Student: The site on this bacterial NADPH-dependent F420 reductase mixes arginines with prolines and exposed hydrophobic side chains, so a binder has to accommodate charge and cover greasy surface at once. How does a 93-residue minibinder manage that?

The target is: MKIGIVGGTGPAGRGLALRLASLGYEVEIGSRSSGRAAEIVEELIELWGDRGYQLTGVSNEEAALAEMVVLATPWDSCAPTAKALKKQLSGKLVICMANALARVGNEFHALYPPRGSIAADVQAAIPGSRVSMAFQHLPAKELGEIDTPMEGDVLVCADEQSAIDETIEIVNKMDNLRGLDCGSLANAAPVEAFTAVLLQLNKLYKTRSSVSIIGLE

The starting binder is: MEEEMERLFADEDLRERFMKFMAENNYDNDEEYRNYTGRDPDDDDDYYEDLDEEDKLYWRFQRLKAHARVFLRDNGDTLSPKHIRIIRDFLRA

The two are predicted to dock like this:
Amino acid sequence: MKIGIVGGTGPAGRGLALRLASLGYEVEIGSRSSGRAAEIVEELIELWGDRGYQLTGVSNEEAALAEMVVLATPWDSCAPTAKALKKQLSGKLVICMANALARVGNEFHALYPPRGSIAADVQAAIPGSRVSMAFQHLPAKELGEIDTPMEGDVLVCADEQSAIDETIEIVNKMDNLRGLDCGSLANAAPVEAFTAVLLQLNKLYKTRSSVSIIGLE
Amino acid sequence: MEEEMERLFADEDLRERFMKFMAENNYDNDEEYRNYTGRDPDDDDDYYEDLDEEDKLYWRFQRLKAHARVFLRDNGDTLSPKHIRIIRDFLRA
């Protein structure tokens, strides 16, 4: 299966791209500049060595033609970028990993998009696609450390059950991660916003925290 | 939103203090911030410049509110009652 990561040259996009490639997916890192995307892929190959991963750098338009798509653009640009790619994204699962955050001094604040979450704004912008919210709470660097086990829960919201189920299937292939069905995109806002709390804790305790829901069997 | 932002910046002394605070307290290039927001400093400015003006205005307004909250909390004991009222009125908008 081919996965395209629109706006995938940042830390989150790179981290997820490596993790997915290590699972045997064909992954395209997209950028507004395909040259930038190609440079990022070259850097990743140099850092990790040639492991036979199917990883390439492409334009955002080409990444959006993949069978499944992840949006990894800046959070304020997710909905407009998805809207510009509406035709390419039609009928596809689109995973939104964005968190709307501001850092002000020693604090991180959640920002609230017009529909409550970035994922809800994206779904409204691309009504022909099946948008899910996932991966908000995983640090990008740990996603990209493919030889190191991760630990935590990935909370998944989508307005279509098939989008939830398909997203969880991908999450559950990642060692030590558990995908959890958190309902519709109506629940995405508190999940996206909670990242600000994790960042506050990371700063205070000098660590990289994650989420684990106690009491589930 | 434009009118509320105009009122926030209308007093020159408050505007200068607040703009300095924002410049000193905006850490978009912070490694931990980038770890969770997906920002690539070599690519991201082009995405922002392509936003329409309504989107730019919305996010500027939200960012200003975040800064104004912290500014008031951290500087409230050195602000005049007039300046405190201006900031509080902005936060309620």

Tutor: We can compare each variant with the running best, initially that starting binder. All structures and outcomes here are computed, not measured. Mutations are always in the binder.

Student: What does Y36→K/D43→E do?

Tutor: It is predicted to be neutral and is not kept. The lysine trades tyrosine's contact with target P139 and hydrogen bond to target N202 for bonds to the backbone of target Q136, H137 and L138. Binder E43 adds a hydrogen bond to target S31, but a salt bridge to target R208 disappears, so gains and losses may cancel.

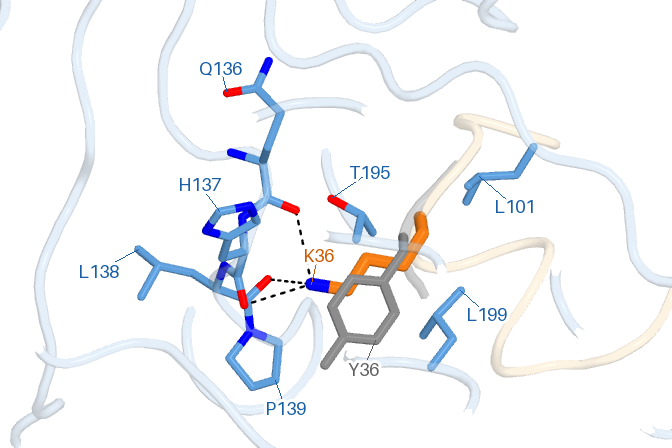
Y36→K near target Q136, H137 and L138, with the old side chain gray, the new one orange and target residues blue. Only one of the repeated predictions is pictured each time, with dashes for its possible hydrogen bonds; the discussion ignores those that don't recur across predictions.

Student: And E31→L/Y48→I?

Tutor: That variant underperforms in silico. Leucine cannot replace the salt bridge from binder E31 to target K141, and isoleucine loses tyrosine's faint contact with target D76 and S77. The lost charge pair is a plausible cause, though it is not isolated.

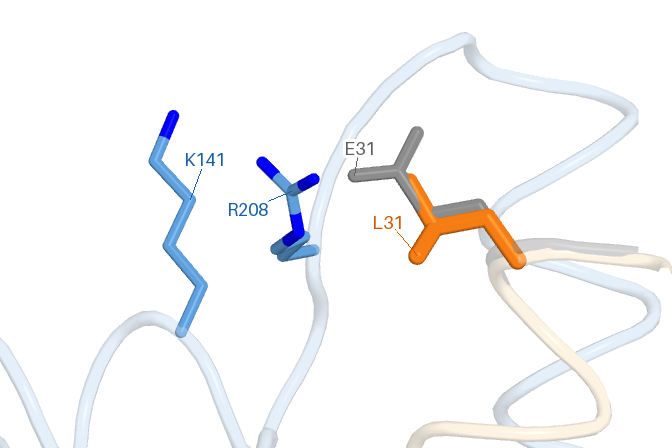
E31→L beside target K141 and R208.

Student: What about T37→V/D43→E?

Tutor: Predicted binding is about the same, so the starting binder stays. Valine, similar in shape to threonine, still rests against target W75 and L101. Binder E43 again reaches target S31, while the salt bridge to target K141 is lost.

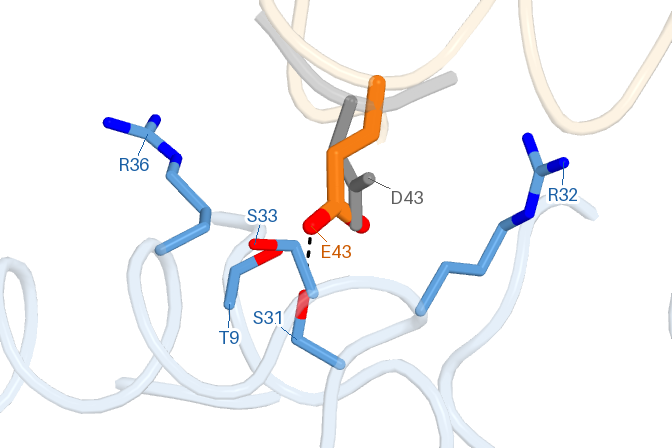
D43→E among target T9, S31 and R36.

Student: How does D44→V/Y47→T fare?

Tutor: It is predicted to bind worse. Binder Y47, in helix 4, lies against target R32, T73, P74 and S77 and hydrogen-bonds to target N60. Threonine reaches only target S77. Binder D44 merely grazes target P74, so the missing ring is the likelier cause.

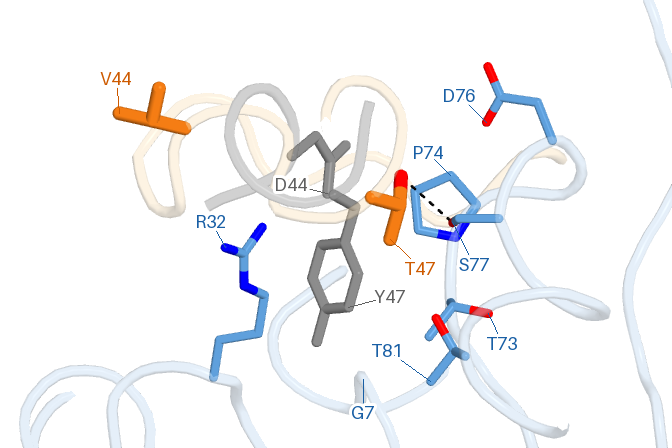
Y47→T and D44→V with target R32, T73, P74 and S77.

Student: And D40→N/Y47→E?

Tutor: This pair is predicted to be deleterious. Glutamate replaces the ring's contacts with a hydrogen bond to target S31. In the binder's loop, N40 loses aspartate's hold on target T9, G10 and R36. Either loss could matter.

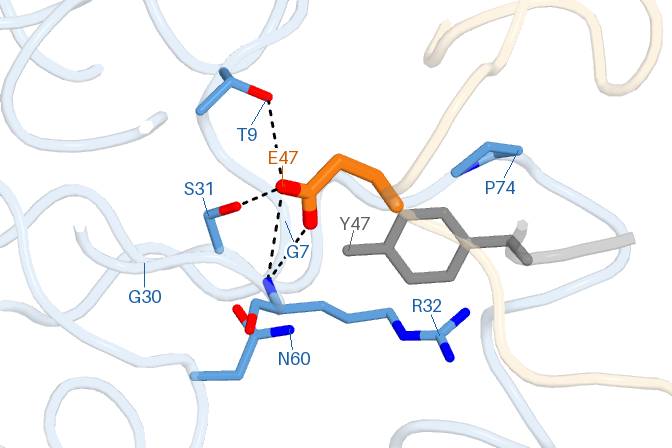
Y47→E near target S31, R32 and N60, with the old binder laid onto the new pose.

Student: What happens with N35→G/D50→L?

Tutor: It outperforms in silico and becomes the running best. Leucine gives up a salt bridge to target R32 and nestles against target R32, P80 and T81; even arginine offers a nonpolar stem. Glycine drops hydrogen bonds to the backbone of target A140 and K141, while binder T37 gains a backbone bond to target W75. Better burial or a resettled helix 3 could be responsible.

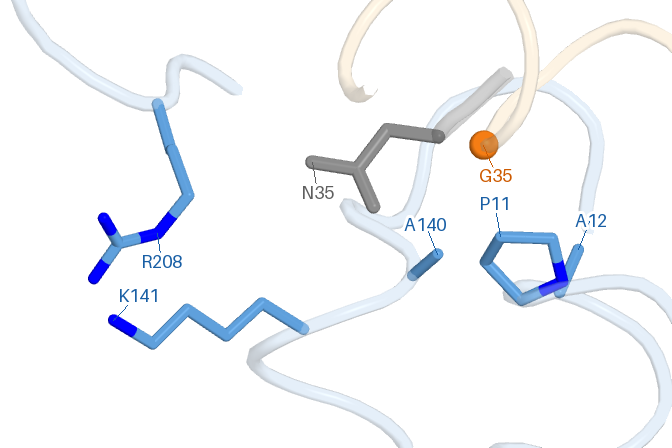
N35→G near target P11, A12, A140 and K141.

Student: What about D30→I/D43→L/D55→F?

Tutor: It is predicted to bind far worse. In the running best, binder D30 pairs with target R103, binder D43 hydrogen-bonds to target T9 and S31, and binder D55 skims target P80. Hydrophobic replacements cannot make those polar bonds, but the variant cannot be placed reliably on the target, so its contacts are unknown.

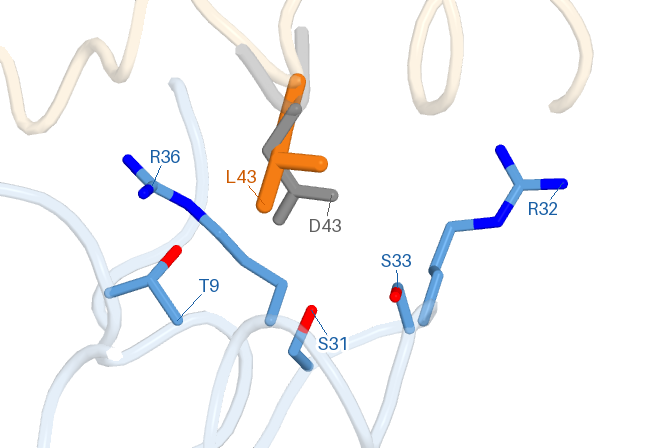
D43→L with target T9, S31 and R36.

Student: And T37→F/Y47→Q?

Tutor: That variant underperforms by a wide margin in silico. Phenylalanine still touches target W75 and L101, but the backbone bond to that tryptophan is gone. Glutamine keeps none of tyrosine's contacts around target R32 and P74. Added bulk at one site and a vacancy at the other may both contribute.

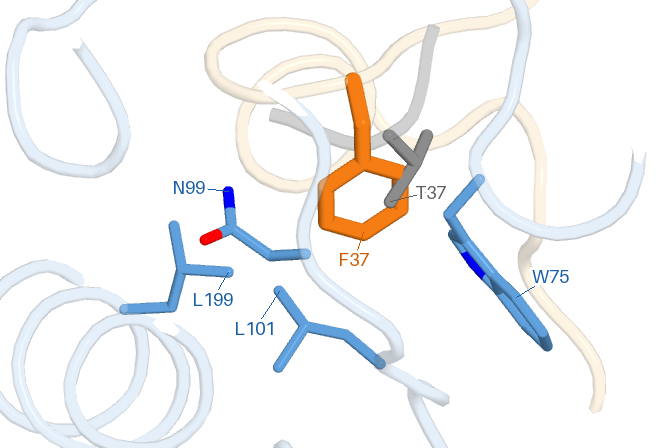
T37→F beside target W75 and L101.

Student: How about E49→W/R73→N?

Tutor: The prediction is deleterious. Asparagine, shorter than arginine and uncharged, loses the salt bridge from helix 5 to target E107. Tryptophan finds no lasting partner where glutamate brushes target R32, so it apparently offers nothing in return.

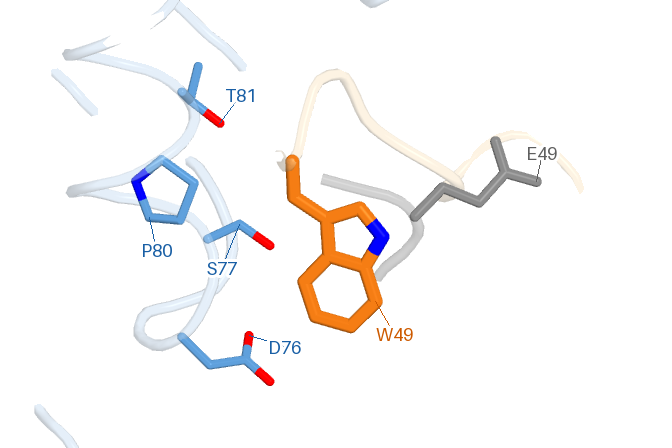
E49→W near target S77, P80 and T81, with the old binder laid onto the new pose.

Student: What does Y27→H/Y33→F/H67→Y do?

Tutor: It is predicted to be beneficial, and all three mutations carry forward. Without its hydroxyl, binder residue 33 loses a hydrogen bond to the backbone of target L101, but keeps its packing against target L101, A102, R103 and F108 and adds target L199. That largely nonpolar patch may suit phenylalanine. Binder H27 still meets target R103 and G105, and binder Y67 still covers target V104. No mutation can take sole credit.

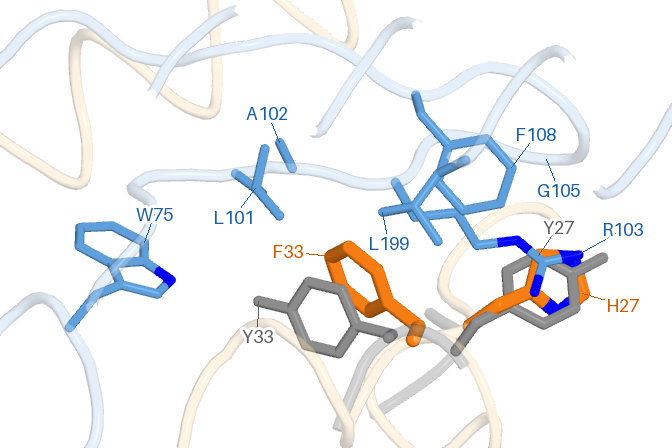
Y33→F and Y27→H with target L101, R103, G105, F108 and L199.

Student: And Y36→R/D40→P?

Tutor: Predicted binding is worse. The new arginine keeps contact with target L199 but loses target T195 and the backbone's hydrogen bond to target N99. Proline touches target P74 but cannot reproduce aspartate's bonds to target T9 and R36. Both positions seem less well anchored.

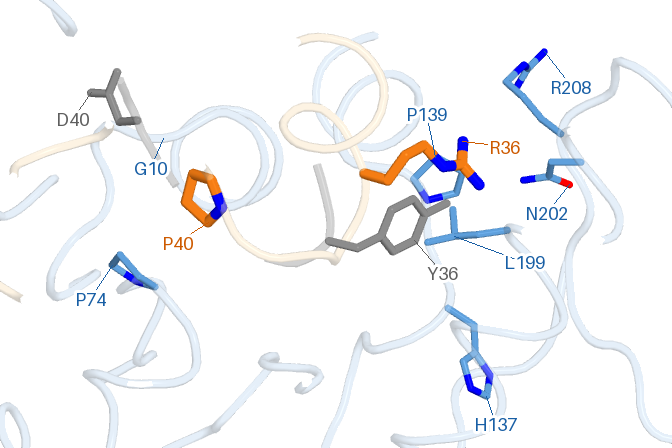
Y36→R and D40→P near target G10, P74 and L199.

Student: What about T37→M/Y47→L?

Tutor: It is predicted to be strongly deleterious. Methionine contacts target W75 and L101, yet loses the backbone bond, as phenylalanine does. Leucine retains target R32 and T73 but loses target P74 and tyrosine's hydrogen bonds, suggesting that hydrophobicity alone may not suffice there.

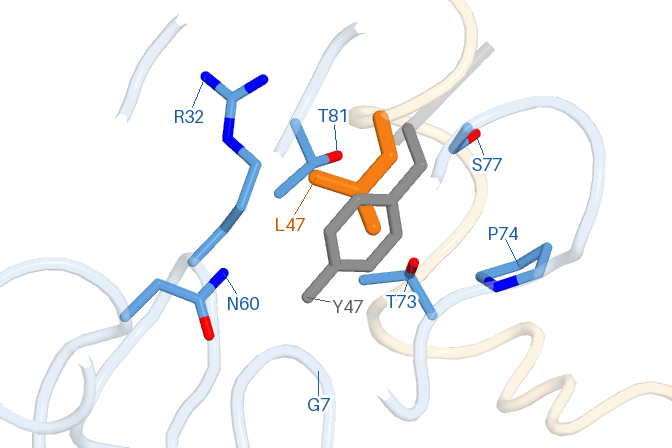
Y47→L among target R32, N60, T73 and P74.

Student: How does H27→R/R34→K/D40→N compare?

Tutor: It comes out level in silico, leaving the running best unchanged. Arginine keeps histidine's contacts with target R103 and G105, and lysine loses only a glancing touch of target P11. Binder N40 forfeits the salt bridge to target R36 but this time hydrogen-bonds to target T9, so charge at position 40 may be dispensable when that bond survives.

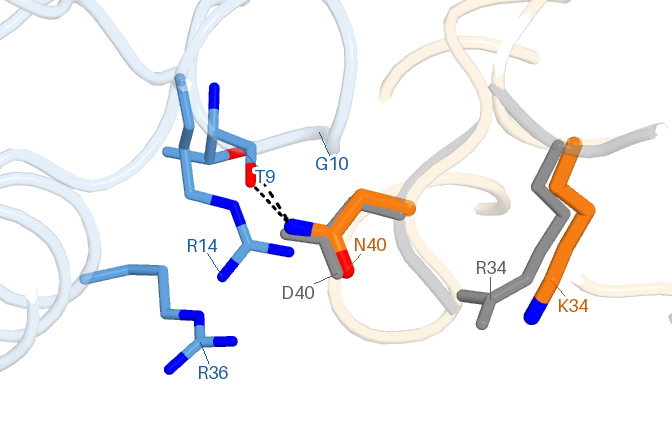
D40→N and R34→K with target T9, G10 and R36.

Student: And D42→E/V70→L?

Tutor: This variant underperforms in silico. Glutamate preserves the salt bridge to target R36. Leucine keeps target V104 but loses target E107, and binder F21 and N25 both lose touch with target V104. Perhaps the larger side chain crowds its neighbors.

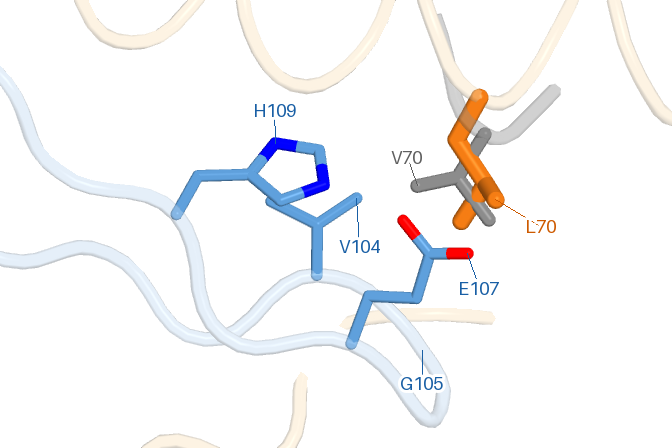
V70→L beside target V104 and E107.

Student: What happens with D55→E/R69→E?

Tutor: It is predicted to bind better and becomes the running best. Both positions lie in helix 5. Binder residue 55 only skims target P80 either way, and binder E69 touches target H109 less than the arginine does. Contacts with target P11 and H137 appear elsewhere as others vanish, so the contacts do not clearly explain the gain.

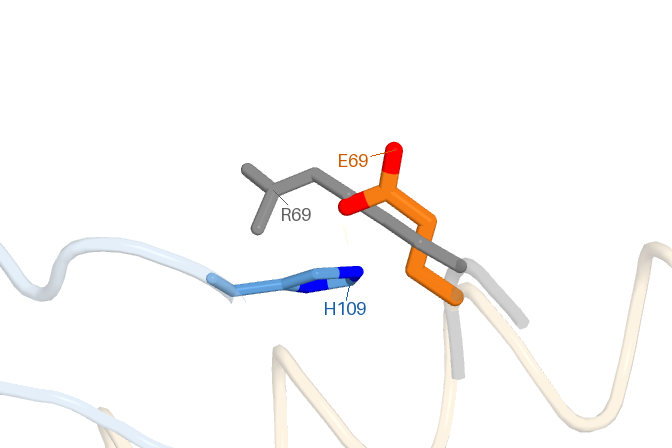
R69→E beside target H109.

Student: How about Y47→Q/Y67→V/V70→L?

Tutor: Predicted binding is far worse. Glutamine keeps only target P74, losing target G7, R32, T73 and the hydrogen bond to target N60. Binder V67 and L70 still touch target V104, but binder F21 and N25 again let go of it. Both patches may suffer.

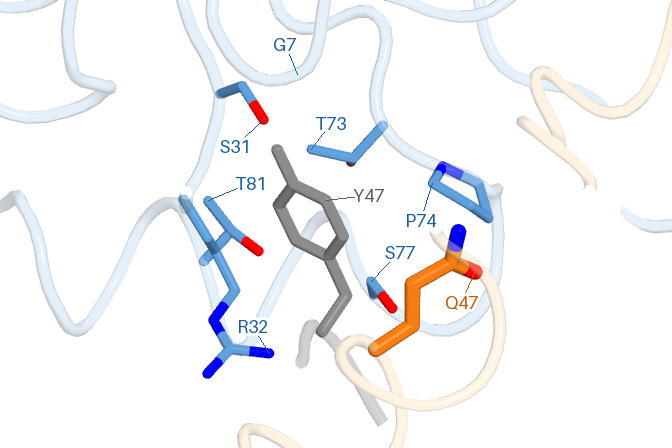
Y47→Q among target G7, R32, T73 and P74.

Student: And F33→Y/D44→F?

Tutor: That is predicted to be deleterious. Tyrosine regains its hydrogen bond to the backbone of target L101 but loses target A102 and L199. Binder F44 settles against target P74, which aspartate hardly reaches. This fits a preference for phenylalanine at 33, although the mutation at 44 could equally be responsible.

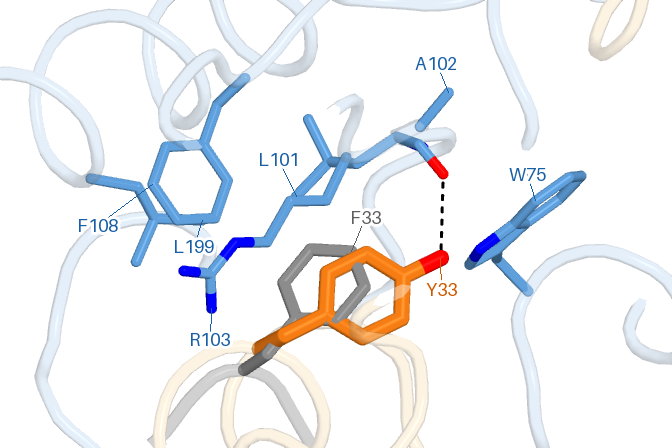
F33→Y with target L101, A102, F108 and L199.

Student: Which design is best overall?

Tutor: The one carrying Y27→H/Y33→F/N35→G/D50→L/D55→E/H67→Y/R69→E. It is predicted to bind far better than the start, with a confidently modelled interface.

Its sequence is: MEEEMERLFADEDLRERFMKFMAENNHDNDEEFRGYTGRDPDDDDDYYELLDEEEKLYWRFQRLKAYAEVFLRDNGDTLSPKHIRIIRDFLRA

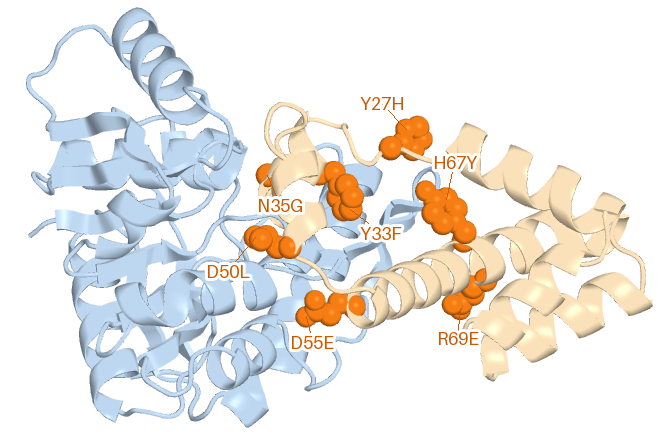
The whole final complex, with the target pale blue, the binder pale orange and side chains that differ from the start as orange spheres.

Student: So what does this target want from a binder?

Tutor: The predictions favor tyrosine at binder position 47, with its ring against target R32, T73 and P74 and a hydrogen bond to target N60. Every variant replacing it underperforms, though always alongside other mutations. They also favor phenylalanine at 33 by target L101 and F108, a small branched residue at 37 by target W75, and leucine at 50 together with glycine at 35. Tyrosine at 36 reaches target T195 and L199, as does lysine, which appears tolerated. Binder Y58 and W59, never varied, cover the surface around target P113, while binder F21, Y67 and V70 surround target V104.

Around these, the predictions favor polar partners: hydrogen-bonding side chains at binder 40 and 43, acids facing target R36 and R103, and binder R73 facing target E107. Glutamates at binder 55 and 69 are favored together, for unclear reasons. The changes to avoid, as far as combined mutations can show, are bulk at 37 or 70, loss of the ring at 47, and hydrophobic replacement of the acids at 30, 31 and 43.